# Tuning a minibinder against the ribosome maturation factor RimM

The target is the ribosome maturation factor RimM from Clostridia.

Target sequence: MEQFLKIGLIINTHGLKGELKVNPQTDNIDRFKKLKRVYIAGEEKQVEGCKFLNDKVVLKIQGIDGIEIANKYRNKYIEVKREDAVELPEGRYYVADIIGCKVLDEDGNYLGKVKEVIHTKNNDVYWVEGKKELLIPVLKTIVVKIDIENEEIIIKPVKTWLLE

Starting binder: QNEEEYEDLFEAFVYMLRKKGLAENIPFEFFSDENFEANYQVFLFASKEEFRKRMPFLSDEVFKRIWKELQDFRKLLKALRELKKNQ

Co-folded model of the target and the binder:
Amino acid sequence: MEQFLKIGLIINTHGLKGELKVNPQTDNIDRFKKLKRVYIAGEEKQVEGCKFLNDKVVLKIQGIDGIEIANKYRNKYIEVKREDAVELPEGRYYVADIIGCKVLDEDGNYLGKVKEVIHTKNNDVYWVEGKKELLIPVLKTIVVKIDIENEEIIIKPVKTWLLE
Amino acid sequence: QNEEEYEDLFEAFVYMLRKKGLAENIPFEFFSDENFEANYQVFLFASKEEFRKRMPFLSDEVFKRIWKELQDFRKLLKALRELKKNQ
Repeated sequence: MEQFLKIGLIINTHGLKGELKVNPQTDNIDRFKKLKRVYIAGEEKQVEGCKFLNDKVVLKIQGIDGIEIANKYRNKYIEVKREDAVELPEGRYYVADIIGCKVLDEDGNYLGKVKEVIHTKNNDVYWVEGKKELLIPVLKTIVVKIDIENEEIIIKPVKTWLLE
Repeated sequence: QNEEEYEDLFEAFVYMLRKKGLAENIPFEFFSDENFEANYQVFLFASKEEFRKRMPFLSDEVFKRIWKELQDFRKLLKALRELKKNQ
């Protein structure tokens, strides 16, 4: 397992004082309240404040004090060490454990590997990179099995897409 | 019913365009929550000509790449709808 876990993507600045608007990449967004240190672009940063705005997290990071500086961090990941990670409830997964998993359908057709997990308003979406790019909403009606130990994810067949 | 799924997939599609560097010249407010419904309808249903008219700020090269990605995205949405109807 990797030593660092991606827990959010910085998607924008927030306010005039250098806050960062973060799209969470974990189901447990309350964990952001407890974070004291994070890593951005491999550099350790100290978290000075955390607040929530709808389904997004707004972080104040020590030393990032204005919009111009904050804007340089757009599209960078917020990471934590695995030792600082909170244990997840059953049926929940860290993004780092999902990325790289093989994706197959129930008929055994290989569809690709998970390139990224995209956190969206209602459900996560797996961005699967293979012969074609595939965006799979993480729903019980579509995702049949997630096997982290074997690095495999099984989905329902998407036959009409595959045939074209 | 499937509207939440479509919202999530549209958000993911926009994210994918951004990661591919195809959204740099699209105005910030184009993807705002206030414009979501209008932009959603354009992305899913507009003809190539209507979509081009809505995106005058894109170079022809970038537009061509986005249109190609959008066709694949529309095919995926159709396939997922068929999957759910058969369950």

All structures and outcomes below reflect how a prediction model sees the interface, and none is a laboratory measurement.

## Trial 1: E29S, L76S, L83I

With E29S, L76S and L83I in the starting binder, predicted affinity increases. On binder helix 4, L76 packs against target L135 and W161; the smaller serine stays against L135 and hydrogen-bonds to its backbone. Further along, I83 trades contact with target K156 for the hydrophobic I142 and V158, a natural match for isoleucine. Binder D72 also gains a hydrogen bond to the backbone of target E133. Loop position 29 has no consistent contact either way.

The helix 4 changes are the likelier contributors, though neither is tested alone. This design becomes the template, the one that new mutations are made on.

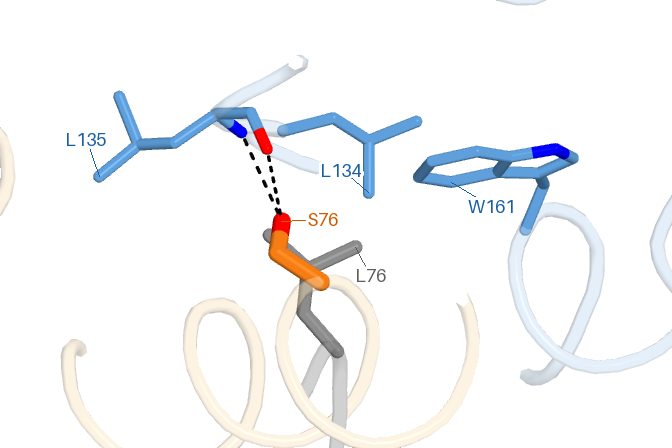
L76S beside target L134, L135 and W161, with the old side chain in gray, the new one in orange and target residues in blue. Only one of the repeated predictions is pictured each time, with dashes for its possible hydrogen bonds; a bond that most other predictions lack is treated as absent in the text.

## Trial 2: E4S, D8E, Y15K, K20R

E4S, D8E, Y15K and K20R together rank far lower than the template. All four sit on binder helix 1. In the template, E4 rests on target N122, D8 hydrogen-bonds to the target's T120–N123 loop, Y15 bonds to E116 and covers I118 and W127, and K20 pairs with E133.

The variant cannot be placed reliably, so its contacts are unknown. A longer acid may fit the loop poorly, and lysine lacks tyrosine's flat packing surface. The template stays.

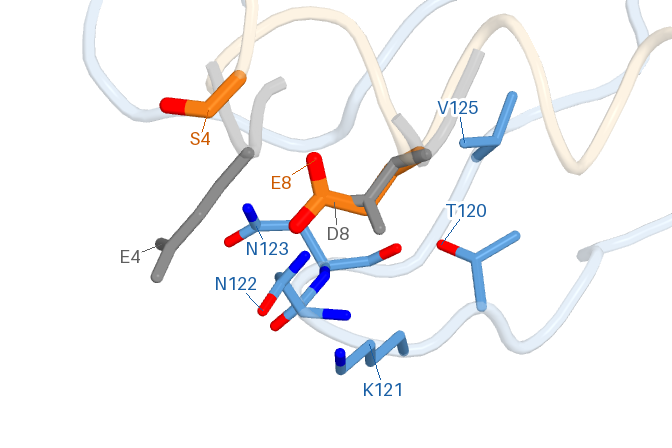
D8E and E4S near target T120–N123 and V125, with the variant overlaid on the earlier design's pose.

## Trial 3: K20N, D72K, L80Y, E82N

The combination of K20N, D72K, L80Y and E82N is expected to reduce affinity sharply, and it is dropped. No dependable binding geometry emerges, but the old contacts suggest some liabilities. Asparagine cannot keep binder K20's salt bridge to target E133, and D72K puts a positive charge beside target K132. Tyrosine adds bulk where binder L80 only grazes target L139 and I142, while E82N shortens a side chain lying on target V158.

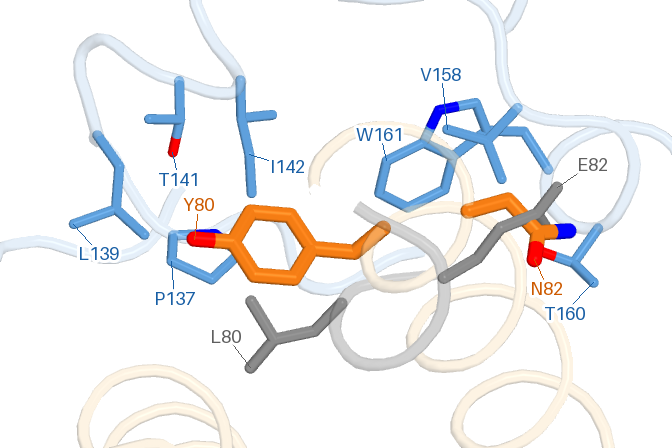
L80Y and E82N near target L139, I142, V158 and T160, with the variant superimposed on the earlier pose.

## Trial 4: F73Y, K78R, A79H, E82D

Carrying F73Y, K78R, A79H and E82D, the binder is predicted to bind much worse. Y73 still packs on target L135, but the binder shifts, and positions 78, 79 and 82 lose their hold on the target's V158–W161 stretch. Binder D72 loses its contacts too.

Binder A79 lies against target V158 and W161 in the template, so a histidine ring may simply not fit, although the four mutations cannot be separated here. None is kept.

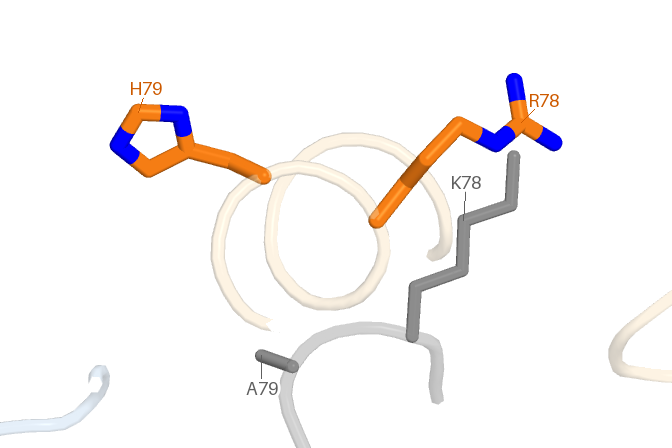
A79H and K78R, with the old binder overlaid on the new pose and no target residue near enough to draw.

## Trial 5: E5T

E5T on its own ranks lower. Near the start of binder helix 1, glutamate packs against target L139, whereas the shorter threonine meets P137. Binder E4 and D8 gain hydrogen bonds to the target loop, but on helix 4, D72 lets go of target K132 and E133, and K75 of L163. Those distant losses may outweigh the gains, though the contacts do not show why they occur. The template keeps E5.

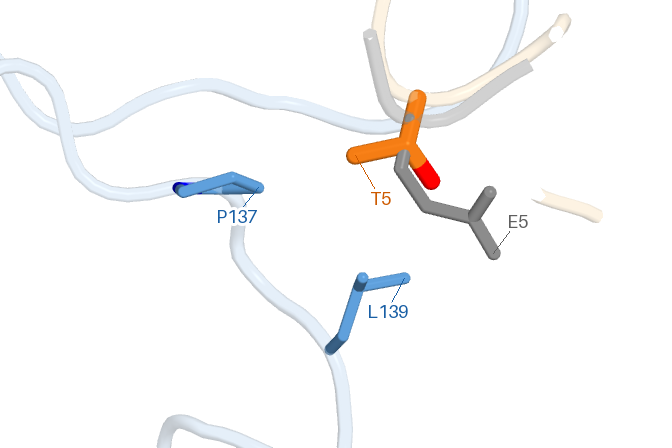
E5T beside target P137 and L139.

## Trial 6: E5P, E7I, A12P, K78L

After E5P, E7I, A12P and K78L, predicted affinity decreases steeply, and the variant has no trustworthy placement. Binder A12 is normally tucked against target I118, V125 and L135. Proline lacks the amide hydrogen that a helix needs, so a kink at this central spot is a plausible cause. The other mutations alter binder residues that pack on target L139 (E5), skim N122 (E7) and lie against T160 (K78). All are discarded.

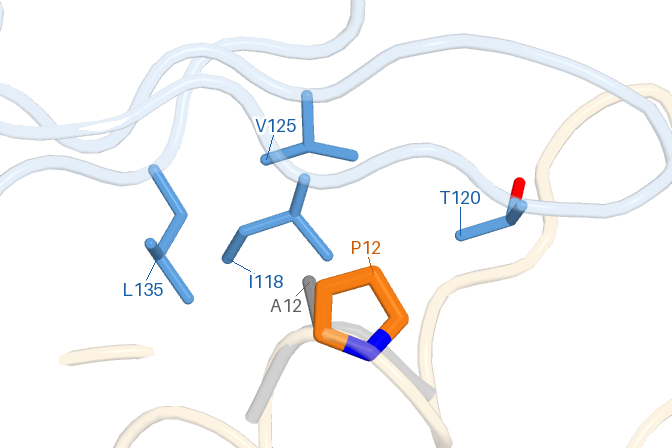
A12P with target I118, T120, V125 and L135.

## Trial 7: D8Q, L9M, Y15L, K75N

D8Q, L9M, Y15L and K75N yield a design that ranks much lower. Binder D8's hydrogen bonds to target T120, N122 and N123 vanish, leaving glutamine merely resting on N122. Binder L15 retains target I118 but loses W127 and, having no hydroxyl, the bond to E116. N75 hardly reaches the target.

Binder M9 adds target V125 to its contacts with L135 and P137, but that extra packing apparently cannot offset the losses. The template is unchanged.

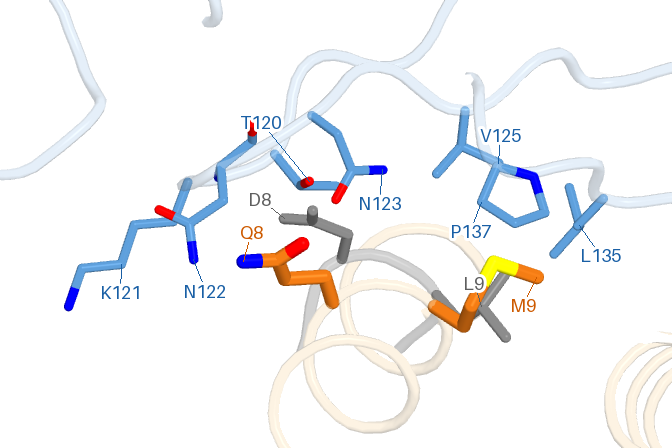
D8Q and L9M near target T120–N123, V125, L135 and P137, with the old binder aligned to the new pose.

## Trial 8: A79P

The single mutation A79P is expected to reduce affinity greatly. Alanine packs on target V158 and W161, and its backbone hydrogen-bonds to T160. Proline touches only K159, the binder moves, and binder F13 and D72 lose their contacts. Since nothing else is mutated, the cost belongs to this proline, probably because it distorts helix 4 where it runs close to the target. A79 stays.

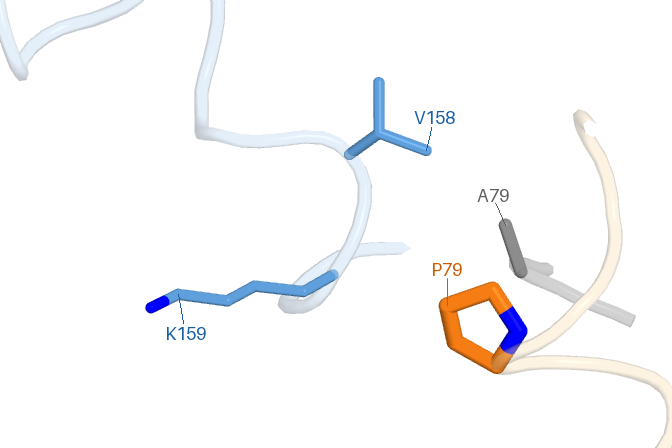
A79P near target V158 and K159, with the old binder overlaid on the new pose.

## Trial 9: E82D

E82D leaves predicted affinity essentially unchanged. Glutamate packs on target V158, while aspartate, one methylene shorter but equally charged, only brushes V158 and T160. Binder A79 also slips off V158. That packing seems to matter little in this template, and E82D alone is unlikely to explain the drop in trial 4. E82 is retained.

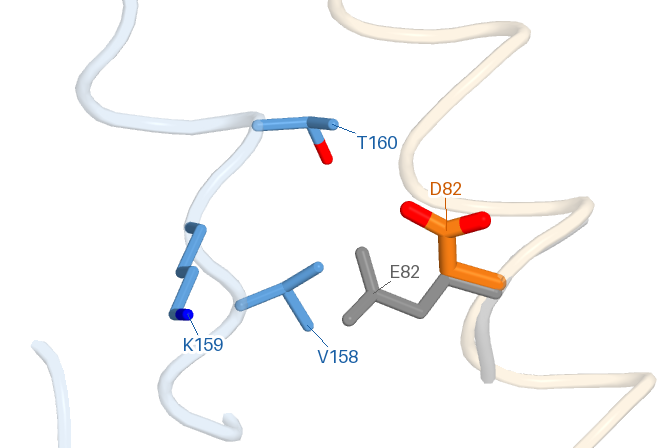
E82D beside target V158, K159 and T160.

## Trial 10: A12I, K19R, K75R

With A12I, K19R and K75R, the design is predicted to bind far worse and is set aside. The two arginines preserve charge where binder K19 pairs with target E116 and K75 lies along target K132, L163 and E164. Isoleucine brings a branched side chain into alanine's space against target I118, V125 and L135. Crowding there is a reasonable guess, but the variant's position is too uncertain to check it.

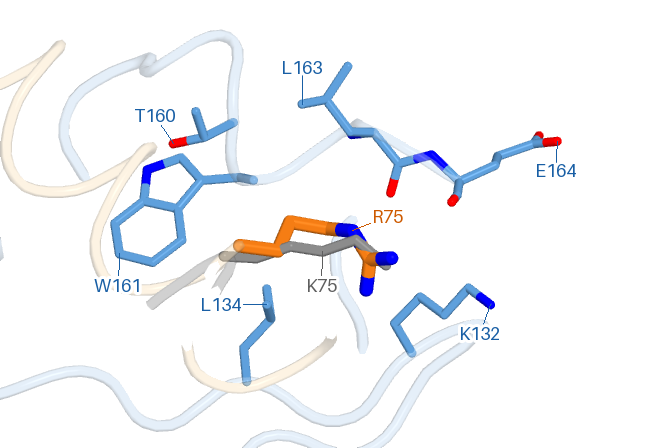
K75R near target K132, L134, W161, L163 and E164, with the variant placed on the earlier pose.

## Trial 11: K75I

K75I is expected to enhance affinity. The lysine on binder helix 4 extends along target K132, L163 and E164. Isoleucine keeps K132 but otherwise settles against L134 and W161. The likely benefit is hydrophobic packing on those two residues, perhaps helped by removing a positive charge near target K132. Binder A79 loses its contact with target V158, but the mutation earns its place in the new template.

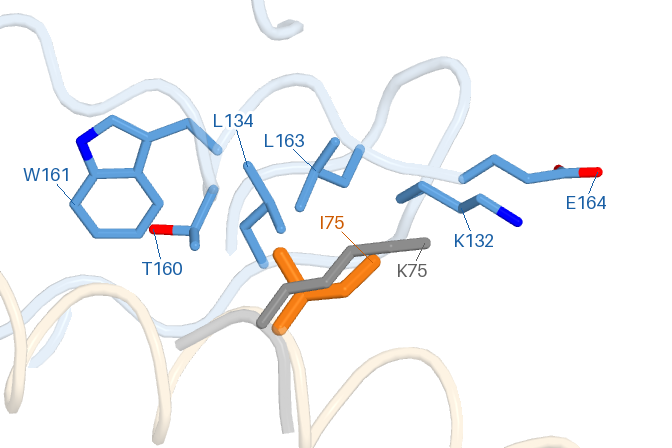
K75I among target K132, L134, T160, W161, L163 and E164.

## Trial 12: E5T, F13I, K19R, E69L

Adding E5T, F13I, K19R and E69L gives a design that ranks higher and takes over as the template. E69L removes a binder acid close to target E133, plausibly relieving repulsion. R19 keeps lysine's salt bridge to target E116 and its packing on W127, while T5 and I13 make only glancing contact. Binder E7 gains a salt bridge to target K121 and a hydrogen bond to N122, although D8 loses a bond to N123.

No mutation can take sole credit. E5T, unfavorable alone in trial 5, is either tolerated in this setting or outweighed by its companions.

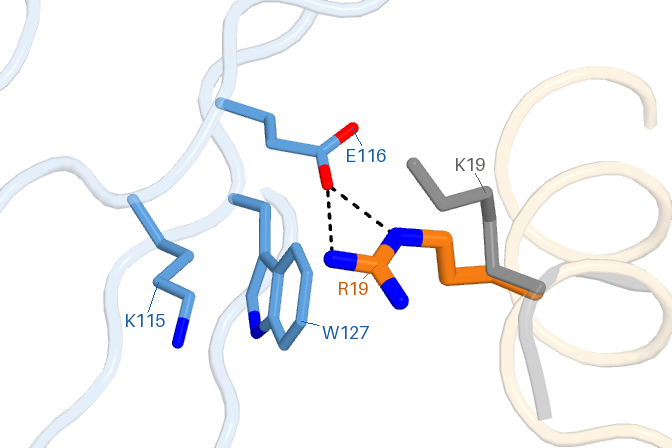
K19R beside target K115, E116 and W127.

## Trial 13: E7K, L9Y, D72A, E82Q

Predicted affinity decreases markedly with E7K, L9Y, D72A and E82Q. Reversing the charge at binder position 7 ends its links to target K121 and N122. Y9 keeps target P137 but loses L135, and A72 has no side-chain oxygen to bond with the backbone of target E133. In the present template, binder E82 hydrogen-bonds to target T160, whereas glutamine retains only the packing on V158. The damage may well be cumulative, and the template stands.

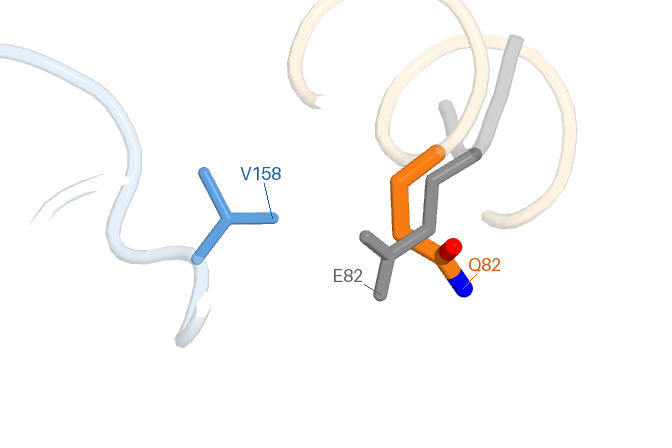
E82Q near target V158, with the old binder superimposed on the new pose.

## Trial 14: E82T

E82T alone is predicted to bind worse. Threonine still packs on target V158 but makes no hydrogen bonds to T160, and binder A79 loses its T160 contact as well. Together with the neutral E82D result, this suggests that an acid suits the position better than threonine does. The comparison is loose, since trial 9 used an earlier template without those bonds. E82 remains.

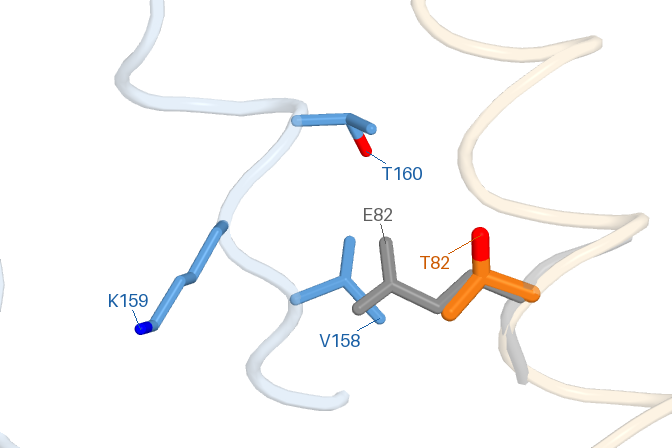
E82T beside target V158, K159 and T160.

## Trial 15: R19K

Reverting with R19K makes no appreciable difference to the ranking. Both residues form a salt bridge with target E116 and lay their long side chains on W127, so either seems to serve. This argues against K19R as the source of the gain in trial 12 or the loss in trial 10. The template keeps R19.

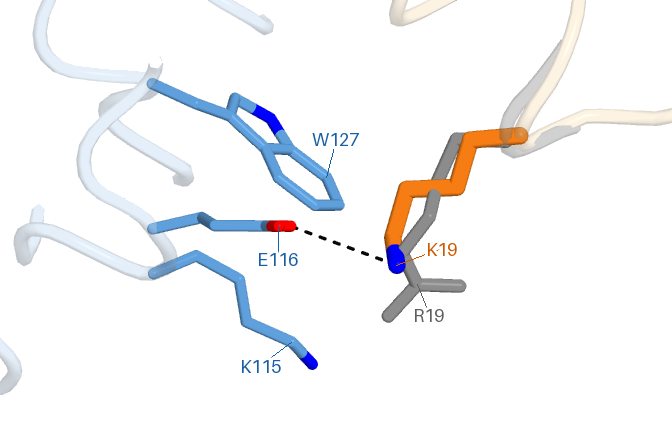
R19K next to target K115, E116 and W127.

## Trial 16: D72E, S76D, E82Q

D72E, S76D and E82Q are expected to reduce affinity substantially. Binder D72 and S76 hydrogen-bond to the target backbone at E133 and L135, respectively. Both bonds disappear as the binder shifts, and Q82 has no lasting contact.

Bonds to a strand's backbone demand precise geometry. Glutamate may be too long at 72, and aspartate at 76 would put a charge against a largely hydrophobic surface. These mutations are not carried forward.

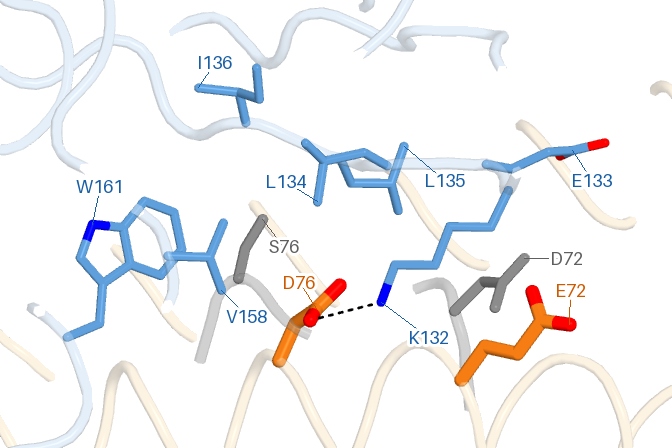
S76D and D72E near target K132–I136, V158 and W161.

## Trial 17: Q1W, D8T, A12L, A79M

The variant with Q1W, D8T, A12L and A79M ranks far lower. Binder position 1 stays clear of the target, and T8 gives up aspartate's hydrogen bonds, only skimming target N122. Binder L12 packs on target I118, T120 and L135, and M79 reaches I136, P137, I142 and W161, but the binder is displaced, and E4 and E7 come away from target N122. The larger side chains may find new partners at the cost of the overall fit. The template is kept.

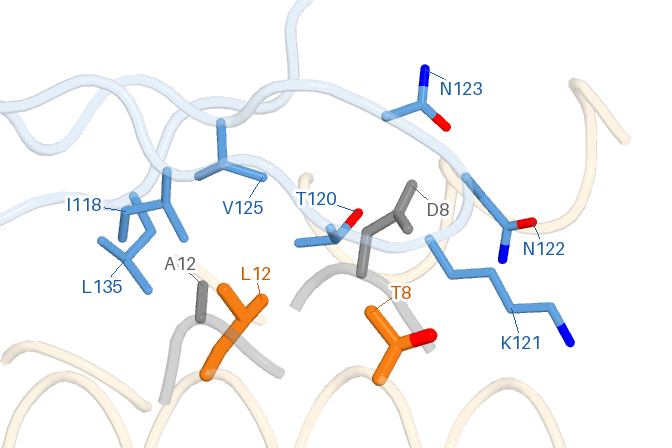
D8T and A12L with target I118, T120–N123, V125 and L135.

## What the predictions favor for RimM

The best design is the template from trial 12, which ranks far higher than the start and has a confidently modelled interface. It carries E5T, F13I, K19R, E29S, E69L, K75I, L76S and L83I.

Final binder: QNEETYEDLFEAIVYMLRRKGLAENIPFSFFSDENFEANYQVFLFASKEEFRKRMPFLSDEVFKRIWKLLQDFRISLKALREIKKNQ

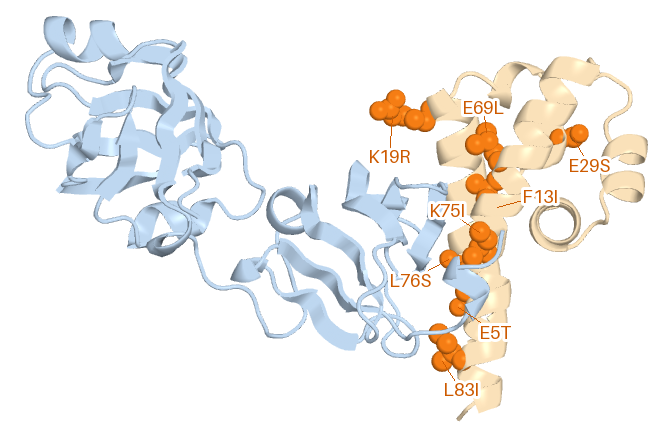
The final complex, with the target in pale blue, the binder in pale orange and side chains that differ from the start as orange spheres.

On binder helix 1, the predictions favor acids at 7 and 8 for the target's T120–N123 loop. L9, A12, Y15 and M16 cover the hydrophobic surface formed by target I118, V125, W127, L135 and P137. Lysine or arginine at 19 pairs with target E116, and K20 with E133.

On binder helix 4, they favor short polar residues, D72 and S76, bonding to the target backbone at E133 and L135, with F73 packed alongside. Isoleucine at 75, against target L134 and W161, is the one gain isolated by a single mutation. A79 sits close to target T160 and W161, an acid at 82 faces V158 and T160, and I83 meets I142 and V158.

The predictions argue against proline in the contact helices, threonine at 82 and, more tentatively, an acid at 69 beside target E133. They also disfavor enlarging A12 or A79 and replacing D8, Y15 or D72, though that evidence comes mostly from combined mutations.